Biochemist: What is the target?

Structural biologist: It is an Lrp/AsnC family transcriptional regulator from the TACK group of archaea, possibly just one domain of it. The site is mostly a beta-strand surface, largely hydrophobic with some charged residues, bordered by loops and a little helix.

Biochemist: The target sequence is: MQNMKALALIRIKGQSSPQKGIQAILKVQGVEMAFPVFGRFDAVALLSAENLEKLKETVLKIRAVEGVKKTETLIQV

The starting binder, a 119-residue nanobody, is: QVQLQESGGGLVQAGGSLRLSCAASGSTISNMIMGWYRQAPGKLRELVAAILSTGITNYADSVKGRFTISRDNAKNTVYLQMNSLKAEDTAVYYCNAIEVLRDGFYRYWGQGTQVTVSS

The predicted pose of the binder on its target:
Amino acid sequence: MQNMKALALIRIKGQSSPQKGIQAILKVQGVEMAFPVFGRFDAVALLSAENLEKLKETVLKIRAVEGVKKTETLIQV
Amino acid sequence: QVQLQESGGGLVQAGGSLRLSCAASGSTISNMIMGWYRQAPGKLRELVAAILSTGITNYADSVKGRFTISRDNAKNTVYLQMNSLKAEDTAVYYCNAIEVLRDGFYRYWGQGTQVTVSS
């Protein structure tokens, strides 16, 4: 089964405790890894999905995590 | 373009240690996300460990506390220190680089190095 890969750049409200947000993001199906970052975004996650439709579902689940304010998705070139 | 070459694999007894190296050439890895994946026969390739350009790390639960990923940007090299090896760690280990661009990312793979843990 071929998987689509993407990087989600994630803005999390209340940056004083990004650990809770990252733990929740790691529990979303399709999230392979997640890391805190510093700058315009607070976390980066590597996503794996069967197809574009499933990838969009994973992004929506990430956006539903408490404190997630914004996401930008980078596609593997 | 970056080329990745793994080394340091081999045969080792359970409970032993190995250190894998991934030498990069063609481009600096200093701004890339680096990682180690492994694939056992008949299984899908799985993430073992990853390290950001900032030094922040992430590990698979199965290796946490036993394996350590590190990077030496001056030598353009990434390492995986593997301690307390178990038979289930037997696999081909692949180095991986992720180069993040404005509108996407590239992913690069090495050829792999065999690690065999005997009981």
């Amino acid at each position: 089964m071929q998987n689509m890969k993407a990087l989600a750049l994630i803005r999390i409200k209340g940056q004083s405790s990004p650990q809770k947000g990252i733990q929740a993001i790691l529990k979303v199906q399709g999230v392979e890894m997640a890391f805190p970052v510093f700058g315009r975004f607070d976390a980066v996650a590597l996503l794996s999905a069967e197809n574009l439709e499933k990838l969009k579902e994973t992004v929506l689940k990430i956006r539903a995590v408490e404190g997630v304010k914004k996401t930008e998705t980078l596609i593997q070139v | 373009q970056v080329q990745l070459q793994e080394s340091g694999g081999g045969l080792v007894q359970a409970g032993g240690s190995l250190r894998l190296s991934c030498a990069a050439s063609g481009s600096t890895i200093s701004n890339m996300i680096m990682g180690w994946y492994r694939q056992a026969p008949g299984k899908l390739r799985e993430l073992v460990a990853a390290i950001l350009s900032t030094g922040i790390t992430n590990y698979a639960d199965s290796v946490k506390g036993r394996f350590t990923i590190s990077r030496d940007n001056a030598k353009n090299t990434v390492y995986l220190q593997m301690n307390s090896l178990k038979a289930e760690d037997t696999a081909v280990y692949y180095c991986n680089a992720i180069e993040v661009l404005r509108d996407g990312f590239y992913r690069y793979w090495g050829q792999g190095t065999q690690v065999t843990v005997s009981s």

How do they meet?

Structural biologist: No assay lies behind any of this, so structures and effects on binding alike are a model's predictions. Numbering runs sequentially along each chain, without an antibody scheme. The binder's CDR2 covers target Met33, Phe35 and Pro36, while CDR3 lies across target Lys5 to Leu7 and Leu74 to Val77. Framework Tyr37 hydrogen-bonds to target Glu32. Each round makes one edit to the reference, meaning the best design so far.

Biochemist: The first round is T57S, in CDR2. What happens?

Structural biologist: Computed binding is essentially unchanged, so the starting design remains the reference. Binder Thr57 only grazes target Phe35, and serine does the same. The methyl group that is lost seems to contribute little.

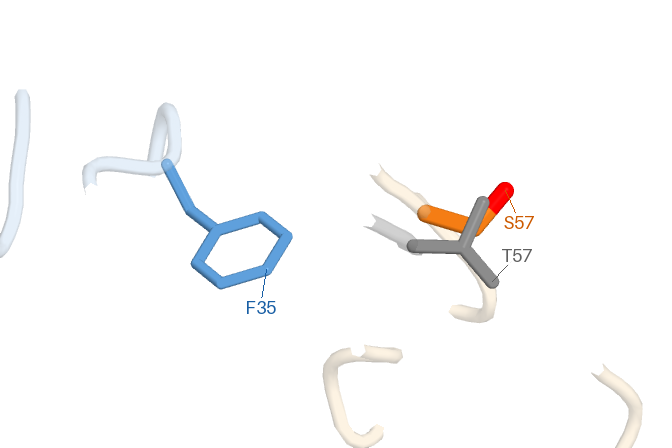
T57S beside target Phe35, with the old side chain in gray, the new one in orange and target residues in blue. In every panel, a dashed line is a polar contact in that particular model; the description keeps to bonds found in a majority of the models.

Biochemist: What about I98Y, in CDR3?

Structural biologist: It underperforms badly in silico and is dropped. Binder Ile98 lightly brushes target Leu7 and Leu46, whereas the tyrosine variant cannot be placed reliably on the target. A rigid ring may be too bulky beside those leucines, though that is only an inference.

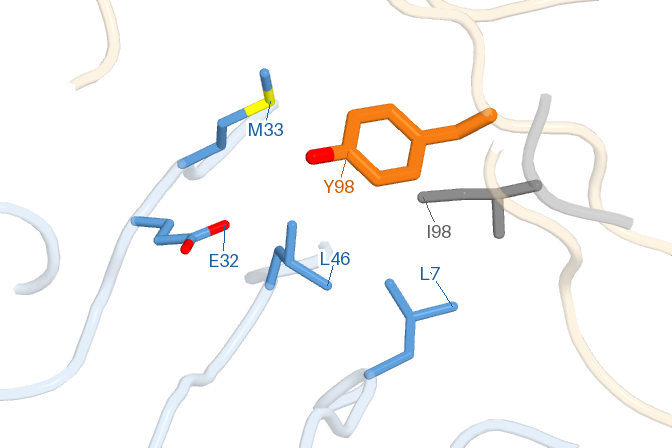
I98Y with target Leu7, Glu32, Met33 and Leu46.

Biochemist: Next is L52S, in CDR2.

Structural biologist: Computed binding goes up, and this becomes the reference. Serine rests against target Phe35, as leucine does, but its neighbours gain contacts. Binder Ile33 reaches Phe35, binder Leu47 meets target Glu32, and binder Asn58 hydrogen-bonds to the backbone of target Ala34. A smaller side chain plausibly lets this face settle more snugly.

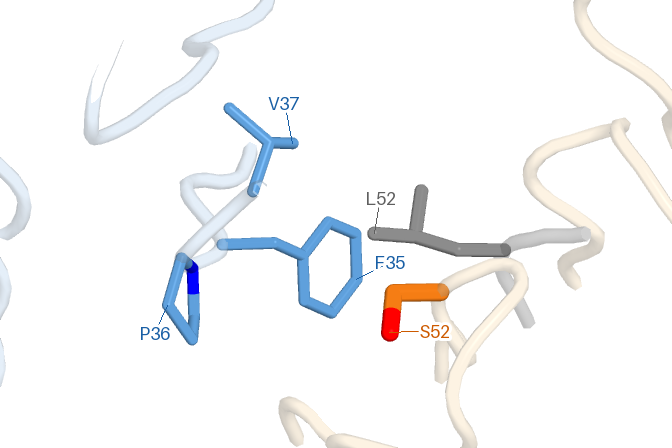
L52S with target Phe35, Pro36 and Val37.

Biochemist: And R102H, in CDR3?

Structural biologist: That edit underperforms in silico, so arginine stays. Either residue only skims target Leu74. Elsewhere, binder Ile56 loses target Phe35, and binder Asn58 loses its hydrogen bond to target Ala34. The local contacts do not explain why a change in CDR3 disturbs CDR2.

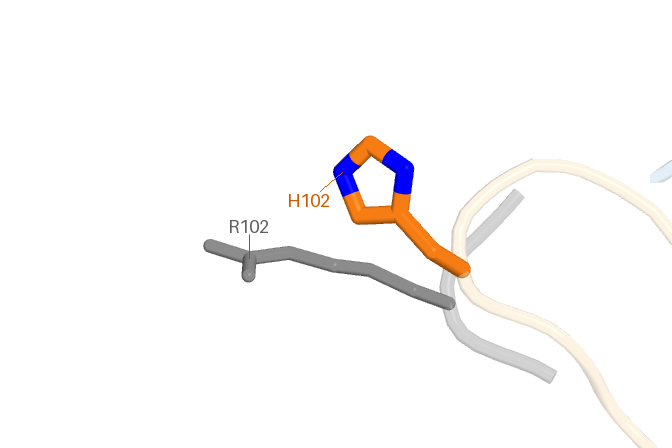
R102H, with no target residue near enough to be drawn.

Biochemist: How does F105L fare, in the same loop?

Structural biologist: Computed binding goes down sharply, and the edit is discarded. Binder Phe105 nestles among target Lys5, Ala6, Leu7, Leu46, Leu74, Ile75 and Gln76, while its backbone hydrogen-bonds to those of target Ile75 and Val77. With leucine, the prediction settles on no dependable arrangement. Leucine is also hydrophobic, but probably lacks the size and flat shape to fill that space.

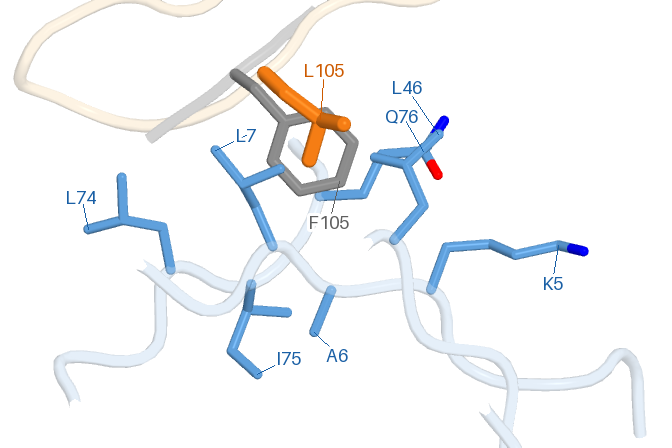
F105L among target Lys5, Ala6, Leu7, Leu46, Leu74, Ile75 and Gln76.

Biochemist: What does Y106R do next door?

Structural biologist: It outperforms the reference in silico and replaces it, joining L52S. Both tyrosine and arginine lie against target Val77. Arginine's long hydrocarbon stem can supply such a contact while its charged tip stays in water, but the contacts do not account for the gain.

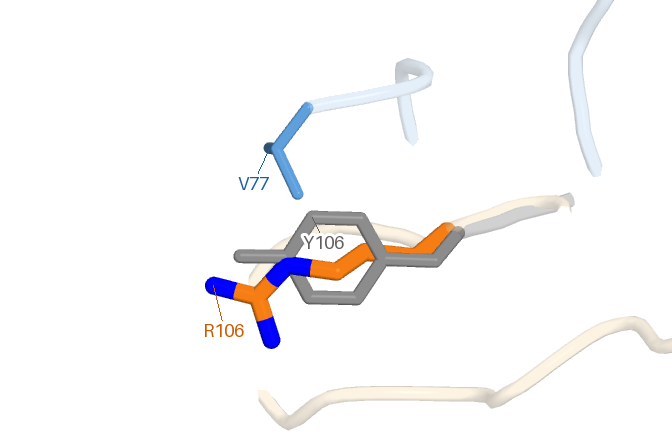
Y106R beside target Val77.

Biochemist: Then G104D, also in CDR3?

Structural biologist: There is a large fall in computed binding, so glycine stays. Binder Gly104 has only glancing contact with target Leu74, Ile75 and Val77, whereas aspartate presses against Val77. Glycine takes little room and allows unusual backbone angles, so a side chain here may disturb the loop just before binder Phe105.

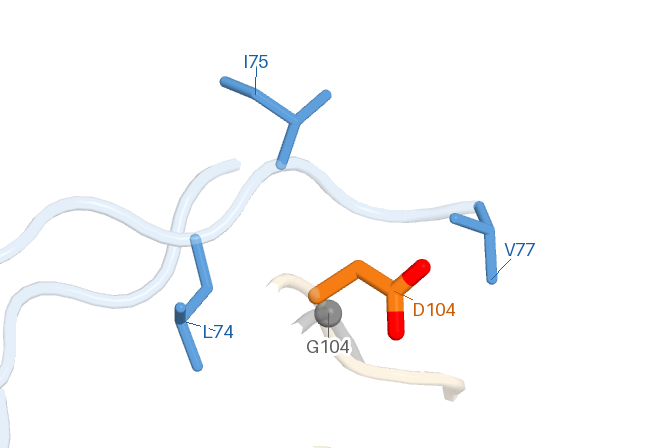
G104D with target Leu74, Ile75 and Val77.

Biochemist: What comes of F105I?

Structural biologist: It underperforms by a wide margin in silico and is set aside. As with leucine, the binder's position becomes uncertain, so the ring's contacts around target Leu7 and Leu74 and the backbone hydrogen bonds can no longer be counted on. Together, these variants suggest that hydrophobicity alone cannot replace the phenylalanine.

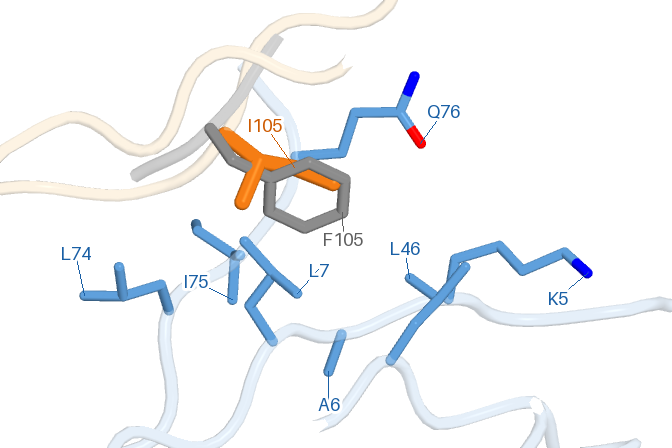
F105I laid onto the earlier design's pose, among target Lys5, Ala6, Leu7, Leu46, Leu74, Ile75 and Gln76.

Biochemist: And I98F?

Structural biologist: Computed binding goes down steeply, and the reference stands. Binder Ile98 now sits against target Leu46, and phenylalanine reaches both Leu46 and Leu7, so an added contact is no guarantee of improvement. Since tyrosine fares similarly, the ring's bulk or shape is a likelier problem than tyrosine's hydroxyl.

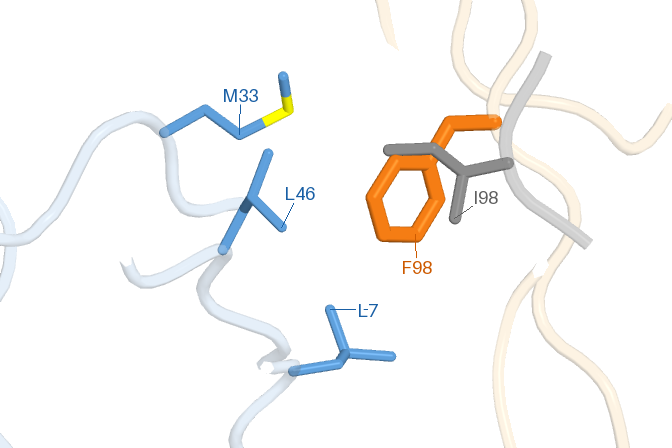
I98F with target Leu7, Met33 and Leu46.

Biochemist: Back in CDR2, what about S52T?

Structural biologist: Threonine heavily underperforms serine in silico and is not kept. It still contacts target Phe35, but binder Ala50 loses target Met33 and binder Ile56 loses Phe35. Binder Arg107 also trades target Gln76 for Leu46. Given the leucine result too, this position appears to favor a small, unbranched side chain, and threonine's methyl next to the backbone may crowd it.

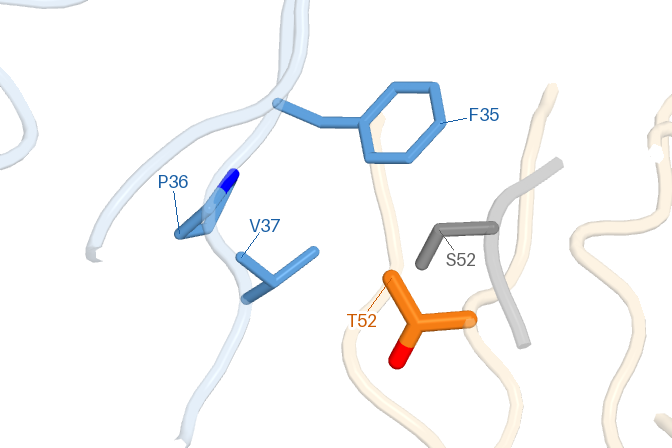
S52T with target Phe35, Pro36 and Val37.

Biochemist: How does A50V compare, nearby?

Structural biologist: Computed binding goes down, so alanine remains. Both residues touch target Met33 and Phe35, but with valine, binder Ile56 parts from Phe35 and binder Arg107 from target Gln76. The added bulk may prop the surfaces slightly apart.

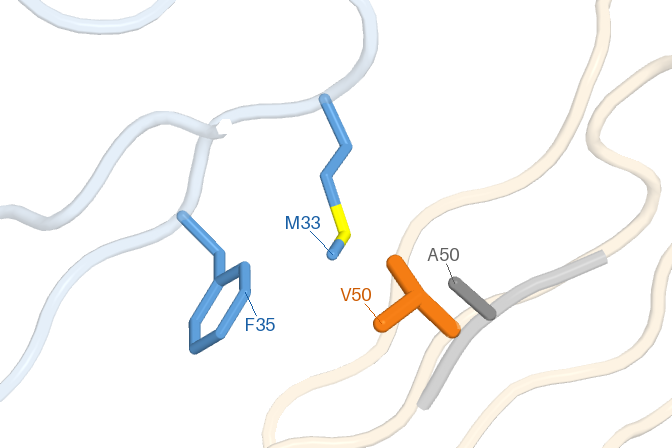
A50V with target Met33 and Phe35.

Biochemist: What happens with G104I?

Structural biologist: The variant underperforms severely in silico, leaving the reference as it is. Isoleucine leans on target Val77, replacing glycine's faint contacts with target Leu74, Ile75 and Val77. An acidic and a hydrophobic residue both do poorly here, which points to space or backbone shape more than charge.

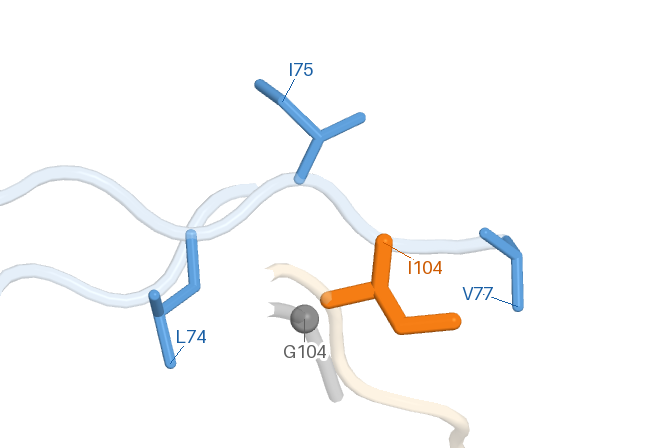
G104I with target Leu74, Ile75 and Val77.

Biochemist: R107D reverses a charge in CDR3. What is the result?

Structural biologist: Computed binding goes down, and the edit is not carried forward. Binder Arg107 lies against target Gln76, close to the like charge of target Lys5. Aspartate forms a salt bridge with Lys5 and a hydrogen bond to Gln76, and binder Tyr37 gains a hydrogen bond to Lys5. These look favorable, but may not repay the cost of stripping water from a carboxylate.

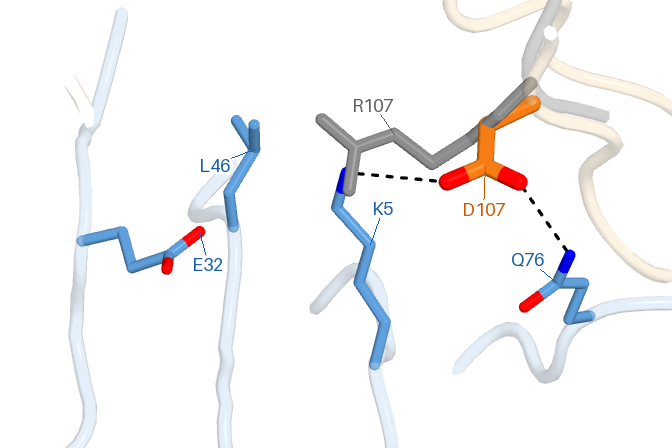
R107D with target Lys5, Glu32, Leu46 and Gln76.

Biochemist: And I98L?

Structural biologist: Leucine outperforms isoleucine in silico and enters the reference, alongside L52S and Y106R. It keeps the contact with target Leu46 and adds target Leu7. Binder Ile33 gains target Met33, while binder Leu47 and Ala50 lose it. Leucine is the same size as isoleucine but branches farther out, which may let it reach both target leucines without a ring's bulk.

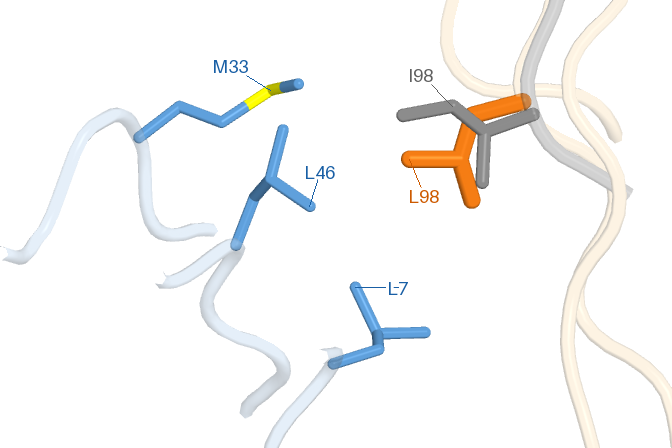
I98L with target Leu7, Met33 and Leu46.

Biochemist: What does N58Q do in CDR2?

Structural biologist: Computed binding holds about level, so asparagine stays. Binder Asn58 touches target Met33 and Phe35 and hydrogen-bonds to the backbone of Ala34. Glutamine keeps all that, adding contact with target Leu26 and a hydrogen bond to the backbone of target Glu32. Ordering a longer, more flexible side chain may offset those gains.

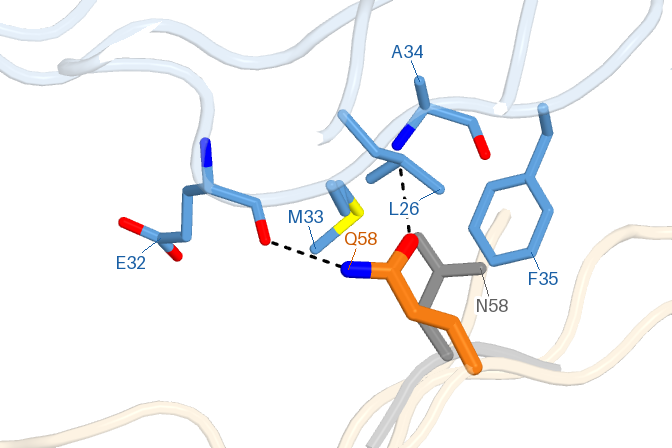
N58Q with target Leu26, Glu32, Met33, Ala34 and Phe35.

Biochemist: How about R107E?

Structural biologist: It underperforms in silico, and the reference is unchanged. Glutamate lies along target Lys5 and forms a salt bridge with it, in place of arginine's contact with target Gln76. Binder Leu47 and Ala50 regain target Met33, but binder Leu98 and Val100 lose target Leu7, and binder Phe105 loses target Leu46. As with aspartate, pairing with the lysine seems not to repay its cost, which here includes hydrophobic packing.

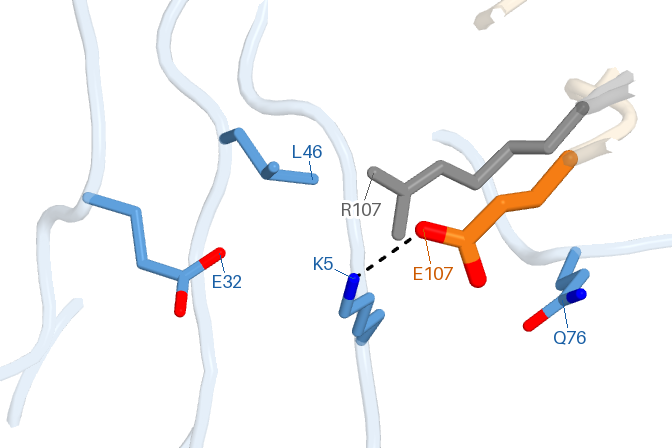
R107E with target Lys5, Glu32, Leu46 and Gln76.

Biochemist: And R107M?

Structural biologist: Computed binding goes up, making this the reference. Methionine keeps the contact with target Gln76 without setting a positive charge beside target Lys5. Binder Leu47 and Ala50 regain target Met33, although binder Tyr37 packs less closely with target Glu32. A long neutral side chain plausibly avoids both arginine's repulsion and the acids' cost in lost water.

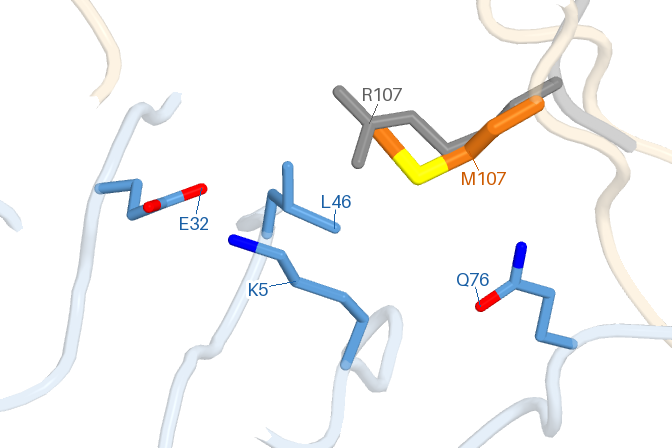
R107M with target Lys5, Glu32, Leu46 and Gln76.

Biochemist: Which design is best overall?

Structural biologist: The one carrying L52S, I98L, Y106R and R107M. It far outperforms the start in silico, and its interface is predicted with confidence. Its sequence is: QVQLQESGGGLVQAGGSLRLSCAASGSTISNMIMGWYRQAPGKLRELVAAISSTGITNYADSVKGRFTISRDNAKNTVYLQMNSLKAEDTAVYYCNALEVLRDGFRMYWGQGTQVTVSS

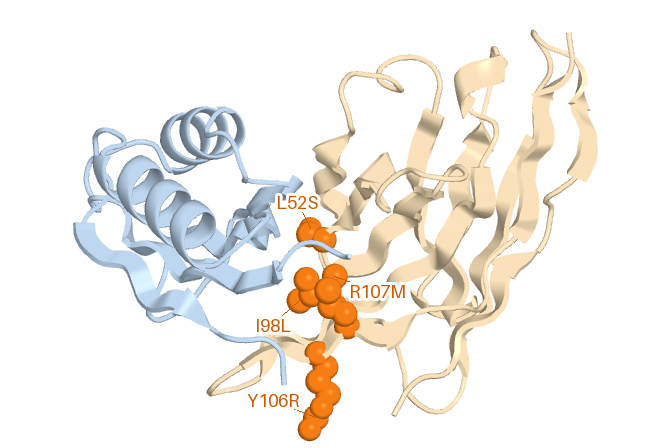
The whole final complex, with the target in pale blue, the binder in pale orange and side chains that differ from the start as orange spheres.

Biochemist: So what does this target want from a binder?

Structural biologist: The predictions favor close fit at two patches. At the first, binder Phe105 supplies an aromatic ring among target Leu7, Leu46 and Leu74, with backbone hydrogen bonds to target Ile75 and Val77. It is best accompanied by glycine at binder position 104 and leucine at 98. Arginine is preferred to tyrosine at 106 and to histidine at 102, for unclear reasons, and neutral methionine suits 107, near target Lys5 and Gln76.

At the second patch, around target Met33 and Phe35, the predictions favor small binder residues, Ala50 and Ser52, flanked by hydrophobic Ile33, Leu47 and Ile56. Either amide at binder position 58 can hydrogen-bond to target Ala34, and 57 accepts serine or threonine.

On the binder, they argue against aromatic rings at 98, aliphatic substitutes at 105, side chains at 104, branching at 50 or 52, and acids at 107. Extra contacts, even salt bridges, do not by themselves raise computed binding.